The target was a DUF465 domain-containing protein from Pseudomonadota.

Target sequence: MHVEHHSLSNDFPEKQAQLLKLSQEDPTFARKAENYEALSQRIRSLEDGADSATLESLKQEHRVLKEDIARDLKRAAGGSCCGGCCG

Starting nanobody, numbered sequentially along the chain: QVQLVESGGGLVQPGGSLRLSCAASGFTSRLHPMAWFRQAPGKEREGVSWLNIVEGTTTYVDSVKDRFTISRHNANNTVYLQMNMLKPEDTAIYYCAARDSLRDAIGAEEYDYWGQGTQVTVSS

A model of the two together, with the target as the first chain:
């Protein structure tokens, strides 16, 4: 079928339906989810003895990507924008 | 707007050195794999060096191994190519490129963003 999003499922446990929907219907979101999983695994593998400057940079980018994904999931859930005119 | 801007090219004598810079801006993530490609007149564009921070890899085509070094400044989002022991066959337009995917790729067709290129000429 497809690669499961273990890190995203853990970080957004209340958004499982939106995760599945966007991963299947939105190729751009699917790319973000794959990148998030790769980044999460790399960070985990580096925490045991990696260069701290590299690890810090990866964690910063991980947070940025997480926020971007969160915005996509919120939009898919029908977010706080009522009627599409909120700007 | 994603932008890649190369600099540092020029004319140099055989055996000399140059350092190319690629300033990246407009990315929503700073983890994009980046690479240097080059194209000499009448030849196909070829890969020179590849950098993937997520996979922790640096790769070079055999003809430049031990002479060129790719590096990145995290704070500035700038990638460098230090070129030493330059030869006339290194003469080409050098291009900086980046991918949307965080996975490694070698071929030019796999790269989504490109700079305008900077000329490097090695001549006595």
């Amino acid at each position: 079928m497809h690669v499961e999003h273990h890190s995203l499922s853990n970080d957004f446990p209340e958004k499982q339906a939106q995760l599945l929907k966007l991963s299947q219907e939105d190729p751009t979101f699917a790319r973000k989810a794959e990148n998030y999983e790769a980044l999460s695994q790399r960070i985990r593998s580096l925490e045991d003895g990696a260069d701290s400057a590299t690890l810090e940079s990866l964690k910063q980018e991980h947070r940025v990507l997480k926020e971007d994904i969160a915005r996509d999931l919120k939009r898919a859930a029908g977010g706080s924008c009522c009627g599409g005119c909120c700007g | 707007q994603v932008q890649l801007v190369e600099s540092g090219g020029g004319l140099v004598q055989p055996g000399g050195s140059l350092r190319l810079s690629c300033a990246a801006s407009g990315f929503t993530s700073r983890l994009h794999p980046m690479a240097w490609f080059r194209q000499a007149p009448g030849k196909e564009r070829e890969g020179v060096s590849w950098l993937n921070i997520v996979e922790g890899t640096t790769t070079y085509v055999d003809s430049v191994k031990d002479r060129f070094t790719i590096s990145r400044h995290n704070a500035n989002n700038t990638v460098y190519l230090q070129m030493n022991m330059l030869k006339p066959e290194d003469t080409a337009i050098y291009y900086c490129a980046a991918r949307d995917s965080l996975r490694d790729a070698i071929g030019a067709e796999e790269y989504d963003y490109w700079g305008q290129g900077t000329q490097v000429t090695v001549s006595s």

All structures and binding effects here are computed estimates that would need confirming in the lab.

Ile53Glu, in the binder's CDR2 loop, yielded a variant predicted to grip the target more firmly than the starting design, and it became the template. Ile53 had brushed the target's Arg42 and Leu58, while Glu53 only grazed Leu58. Elsewhere, the binder's Arg103 began packing against target Ala38. The gain may have been indirect, since the glutamate's own contacts did not explain it.

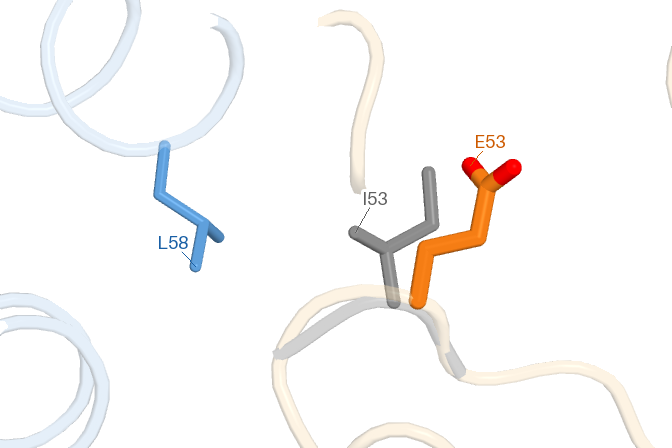
Ile53Glu near target Leu58, with the old side chain in gray, the new one in orange and the target in blue. Each close-up shows one of several predicted models, with close polar atoms joined by dashes; only those that persist from model to model count as bonds in the text.

In a word, the prediction for Glu53Val with Val54Asp was worse, and by a wide margin. Val54 had rested against the target's Leu39 and made a backbone hydrogen bond to Arg42, but the variant had no reliable placement. A charge beside that leucine could be costly, though the two CDR2 edits could not be judged separately.

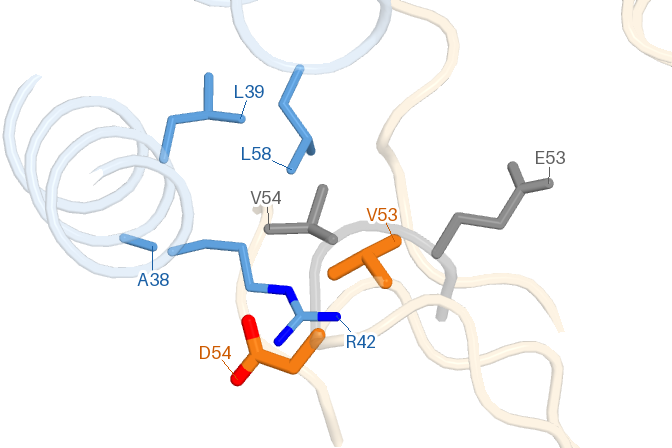
Val54Asp and Glu53Val laid onto the earlier pose, with target Ala38, Leu39, Arg42 and Leu58.

With Gly56Glu in CDR2 and Asp100Gly in CDR3, the modelled binder appeared to fall far short of the template. Gly56 had only skimmed target Arg42, whereas Asp100 had packed against Arg31 and hydrogen-bonded to Asn35 through the backbone. No convincing complex emerged. Glycine may have loosened CDR3, or glutamate may have crowded CDR2.

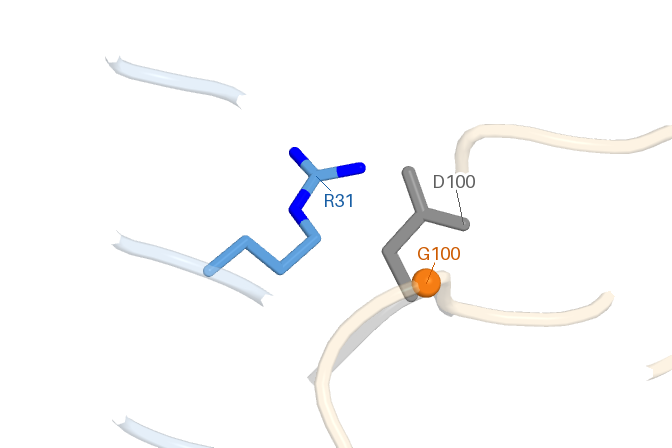
Asp100Gly beside target Arg31.

Binding was computed for Thr28Ser in CDR1 with Arg103Ala in CDR3, a pair that hurt it badly. Thr28 had lightly touched the target's Glu61 and Val64, while Arg103 had lain against Ala38 and hydrogen-bonded to Gln41. The variant's position on the target was uncertain. Losing arginine's reach seemed the likelier cause, but neither edit was tried alone.

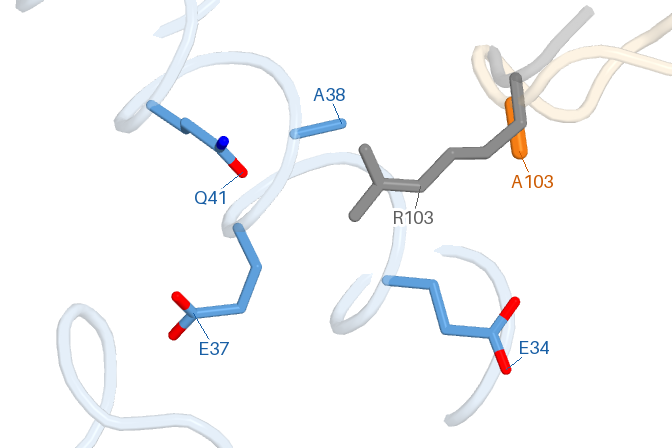
Arg103Ala with target Glu34, Glu37, Ala38 and Gln41.

Val54Ile gave a binder predicted to hold the target far less firmly than the template. Isoleucine keeps valine's branched, nonpolar character and adds just one carbon, yet no dependable binding arrangement remained. The spot beside target Leu39 and Arg42 seemed to demand a very exact fit.

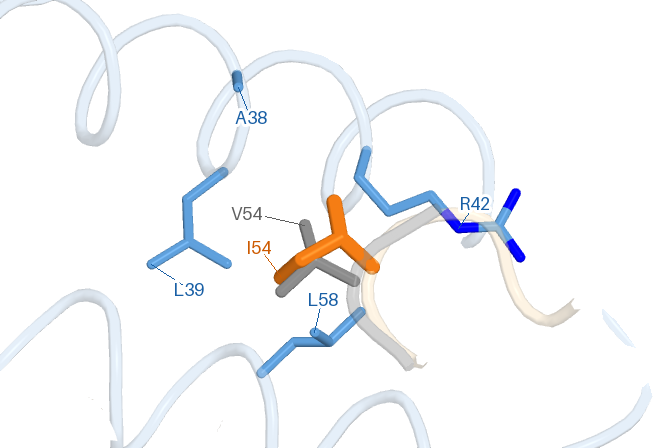
Val54Ile among target Ala38, Leu39, Arg42 and Leu58.

The computed verdict on Val54Tyr was much worse. Where valine had sat neatly against target Leu39, tyrosine left the binder without a credible pose. Its large ring probably could not be accommodated while the backbone stayed close enough to bond with Arg42.

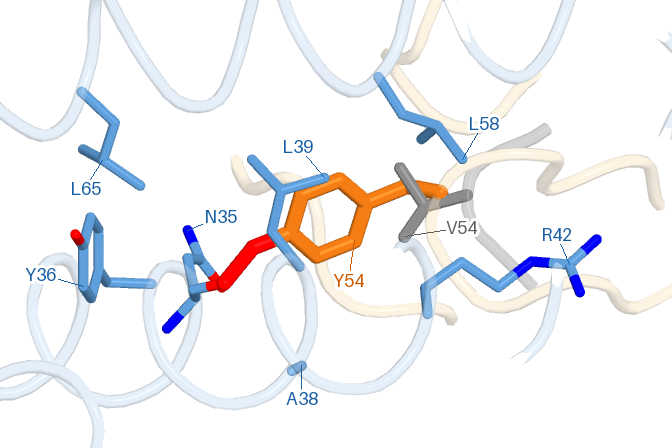
Val54Tyr with nearby target residues, including Asn35, Leu39, Arg42 and Leu58.

With Ser29Thr and Leu31Ile in CDR1, the binder was predicted to outbind the template, and both edits were carried forward. Ser29's hydrogen bond to target Glu61 gave way to light contact between Thr29 and Glu61, Val64 and Leu65. Leu31 had packed against the target's Leu58 and Glu61, while Ile31 met Leu39 and Glu61. The binder's Glu53 also gained a backbone hydrogen bond to Arg42. A better nonpolar fit may have outweighed the lost bond, though the credit belonged to the pair.

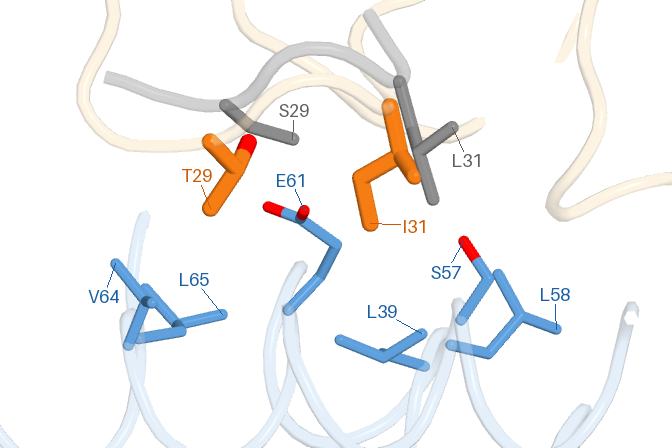
Leu31Ile and Ser29Thr with target Leu39, Ser57, Leu58, Glu61, Val64 and Leu65.

Arg30Gly, also in CDR1, was evaluated and weakened predicted binding. Glycine preserved the backbone hydrogen bond to target Glu61 but lost arginine's packing against it, and the binder's Ser101 lost its contact with target Arg31. This suggested that a long, positive side chain was useful beside the glutamate.

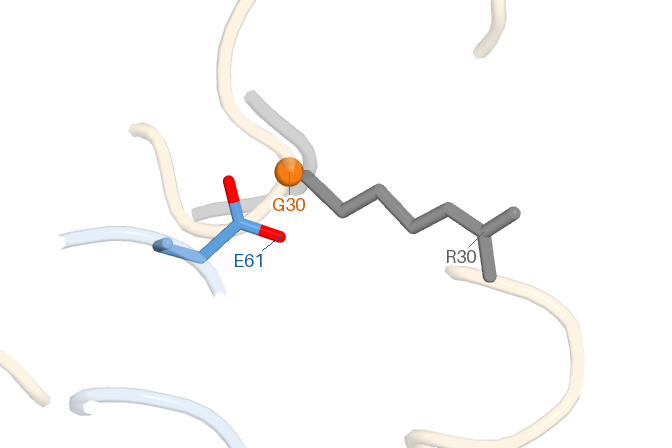
Arg30Gly beside target Glu61.

Ile31Lys produced a variant expected to grip much more weakly than the template. Ile31 had packed against the target's Leu39 and Glu61, but with lysine the complex could not be modelled with confidence. Although Glu61 offered an opposite charge, the neighboring leucines probably made this a poor place for a charged group.

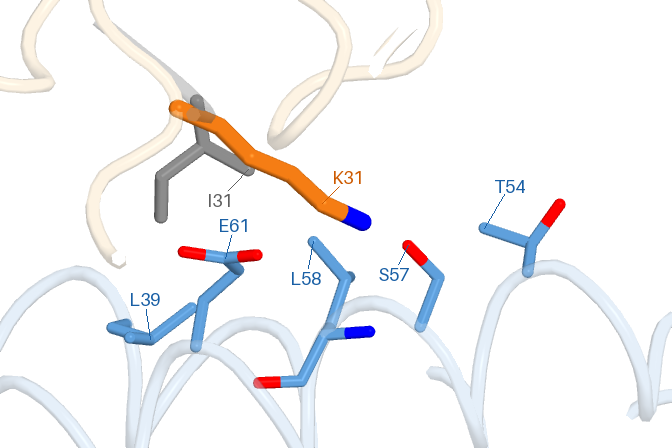
Ile31Lys laid onto the earlier pose, with target Leu39, Thr54, Ser57, Leu58 and Glu61.

Summed up briefly, Arg103Tyr was predicted to be far worse. Arg103 had packed against target Ala38, whereas Tyr103, in a shifted pose, lay against Asn35 and Leu39 and made a backbone hydrogen bond to Glu61. Binder Ile31 lost its contact with Leu39, and binder Glu53 lost its bond to Arg42. The new contacts apparently did not repay the disruption.

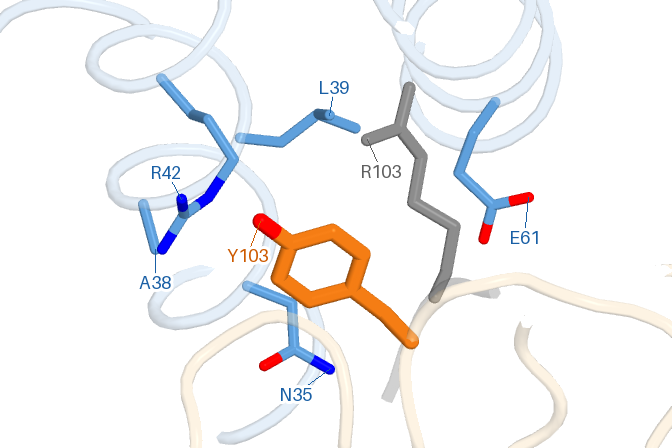
Arg103Tyr with the old binder laid onto the new pose, showing target Asn35, Ala38, Leu39, Arg42 and Glu61.

Carrying Val54Ser and Asp100Asn, the binder appeared in the prediction to underperform the template severely. Val54 had covered the target's Ala38 and Leu39, and Asp100 had a backbone hydrogen bond to Asn35. The variant found no trustworthy position. Serine offers less nonpolar surface, and asparagine removes a negative charge near target Arg31, so either could have mattered.

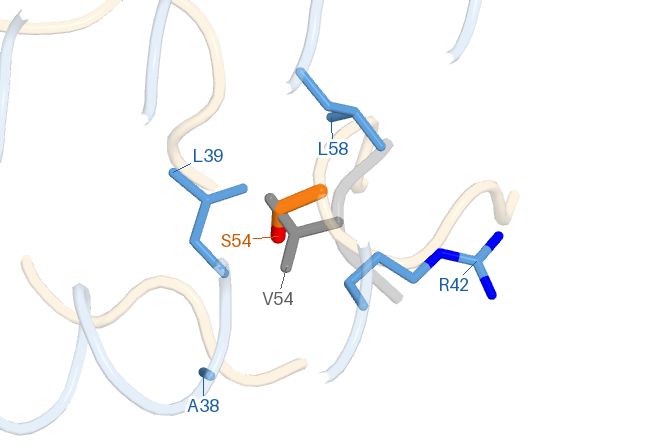
Val54Ser with target Ala38, Leu39, Arg42 and Leu58.

When binding was modelled for Arg30Phe, the edit hurt it. Arg30 had both packed against and hydrogen-bonded to target Glu61, while Phe30 made no consistent contact with the target. The binder's Ile31 picked up Leu58, evidently too little to compensate. Bulk alone seemed no substitute for arginine's flexibility and charge.

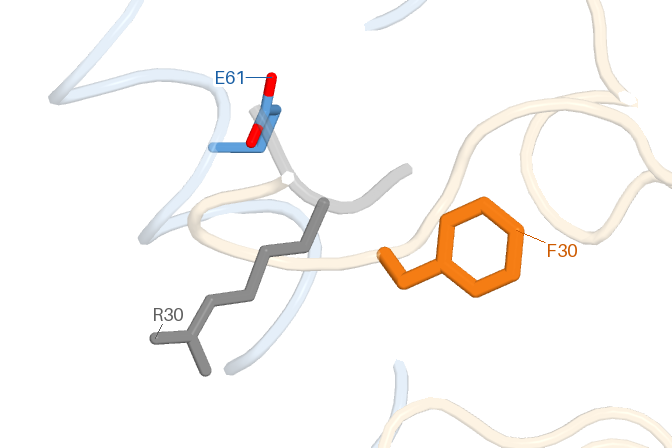
Arg30Phe beside target Glu61.

Val54Lys yielded a binder whose predicted grip was far looser than the template's. Valine's packing on target Ala38 and Leu39 gave way to an unresolved binding mode. Lysine is long and would bring a positive charge near target Arg42, again suggesting a site suited to valine's compact, nonpolar shape.

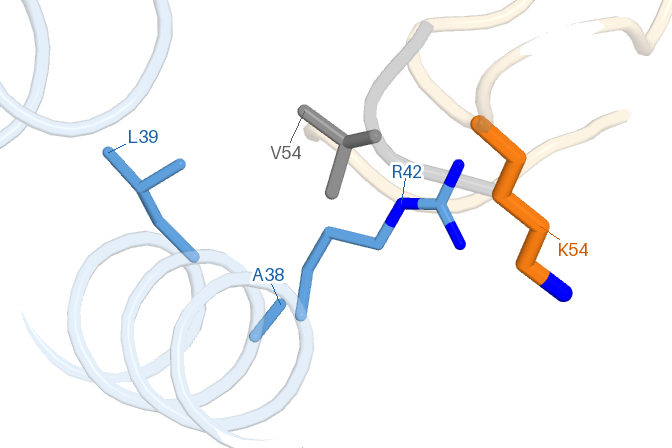
Val54Lys laid onto the earlier pose, with target Ala38, Leu39 and Arg42.

The short answer for Thr28Asp with Leu102Met was that predicted binding got much worse. Thr28 had packed against target Asp68, and Leu102 in CDR3 had packed against Asn35 and bonded to it through the backbone. The variant could not be placed reliably. Repulsion between two aspartates was a plausible cause, though the more flexible methionine may have contributed.

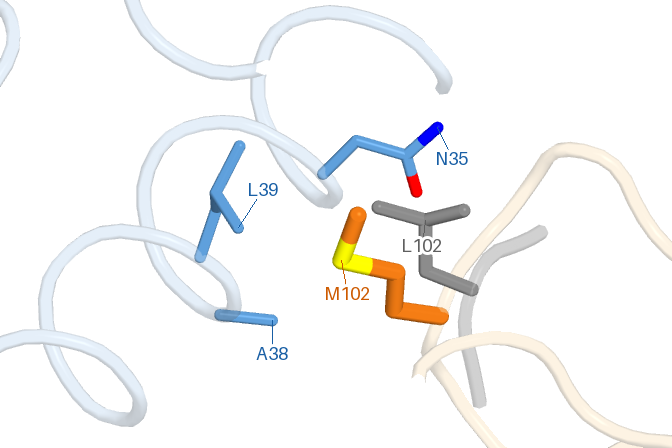
Leu102Met with target Asn35, Ala38 and Leu39.

With Ile31Phe in place, the modelled binder appeared to trail the template. The ring kept contact with target Glu61 but exchanged Leu39 for Ser57 and Leu58. The binder's Arg30 gained a salt bridge to Glu61, and its Leu102 reached Leu39. Given those gains, the contacts did not readily explain the decline, though the ring may have fitted less comfortably than a branched chain.

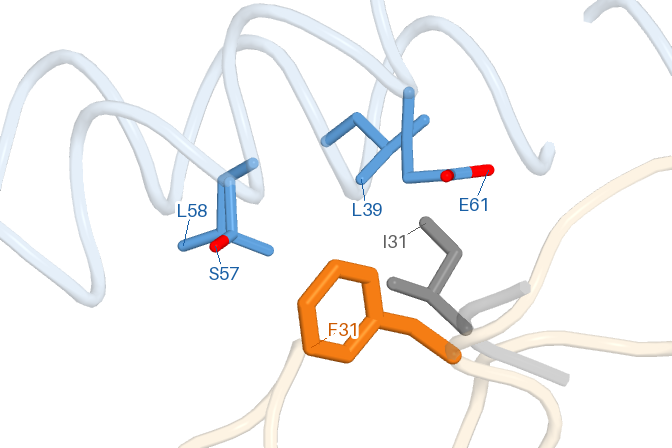
Ile31Phe among target Leu39, Ser57, Leu58 and Glu61.

Binding was computed for Thr29Asn with Leu102Phe, which helped it greatly and gave a new template. Thr29 had only brushed the target, whereas Asn29 hydrogen-bonded to target Glu61, including its backbone. Phe102 kept leucine's packing and backbone bond at Asn35 and extended onto Leu39. An amide suits a polar partner and a ring can cover a leucine, so both edits may have helped, but neither was isolated.

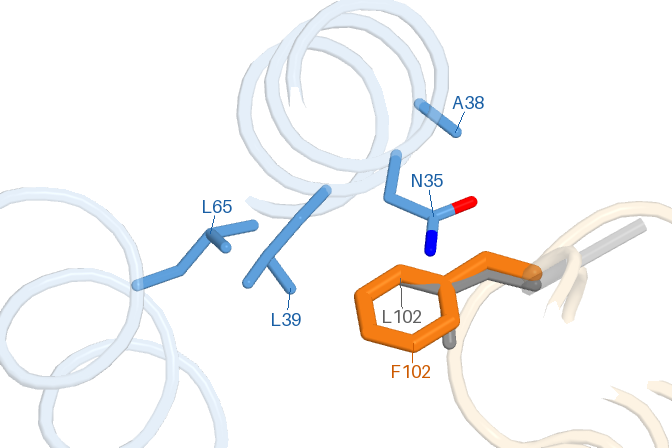
Leu102Phe with target Asn35, Ala38, Leu39 and Leu65.

That variant was the best overall, with a confidently modelled interface and far better predicted binding than the start. It differed from the starting nanobody by Ser29Asn, Leu31Ile, Ile53Glu and Leu102Phe.

Final sequence: QVQLVESGGGLVQPGGSLRLSCAASGFTNRIHPMAWFRQAPGKEREGVSWLNEVEGTTTYVDSVKDRFTISRHNANNTVYLQMNMLKPEDTAIYYCAARDSFRDAIGAEEYDYWGQGTQVTVSS

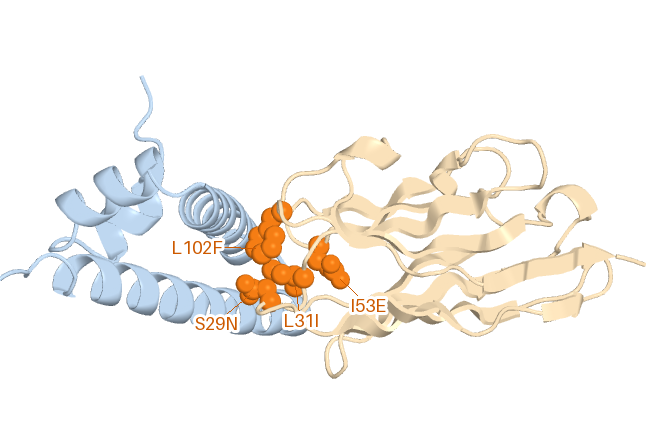
The final complex, with the target in pale blue, the binder in pale orange and side chains that differ from the start as orange spheres.

The predictions favored a binder that covered the target's helical surface around Leu39 with closely fitted nonpolar side chains: Ile31, Val54 and Phe102. Position 54 looked especially strict, since every variant that replaced its valine fared far worse. Around this core, they favored binder Asn29 and Arg30 at target Glu61, along with backbone hydrogen bonds from positions 53 and 54 to target Arg42 and from 100 and 102 to target Asn35. Binder Asp100 and Ser101 against target Arg31, Arg103 against Ala38, and framework Asn74 bonding to Ser57 completed the interface.

The predictions argued against lysine or phenylalanine at binder position 31, extra bulk or charge at 54, and giving up the arginines at 30 and 103. More tentatively, because the evidence came from paired edits, they also favored keeping the binder's Thr28 and Asp100.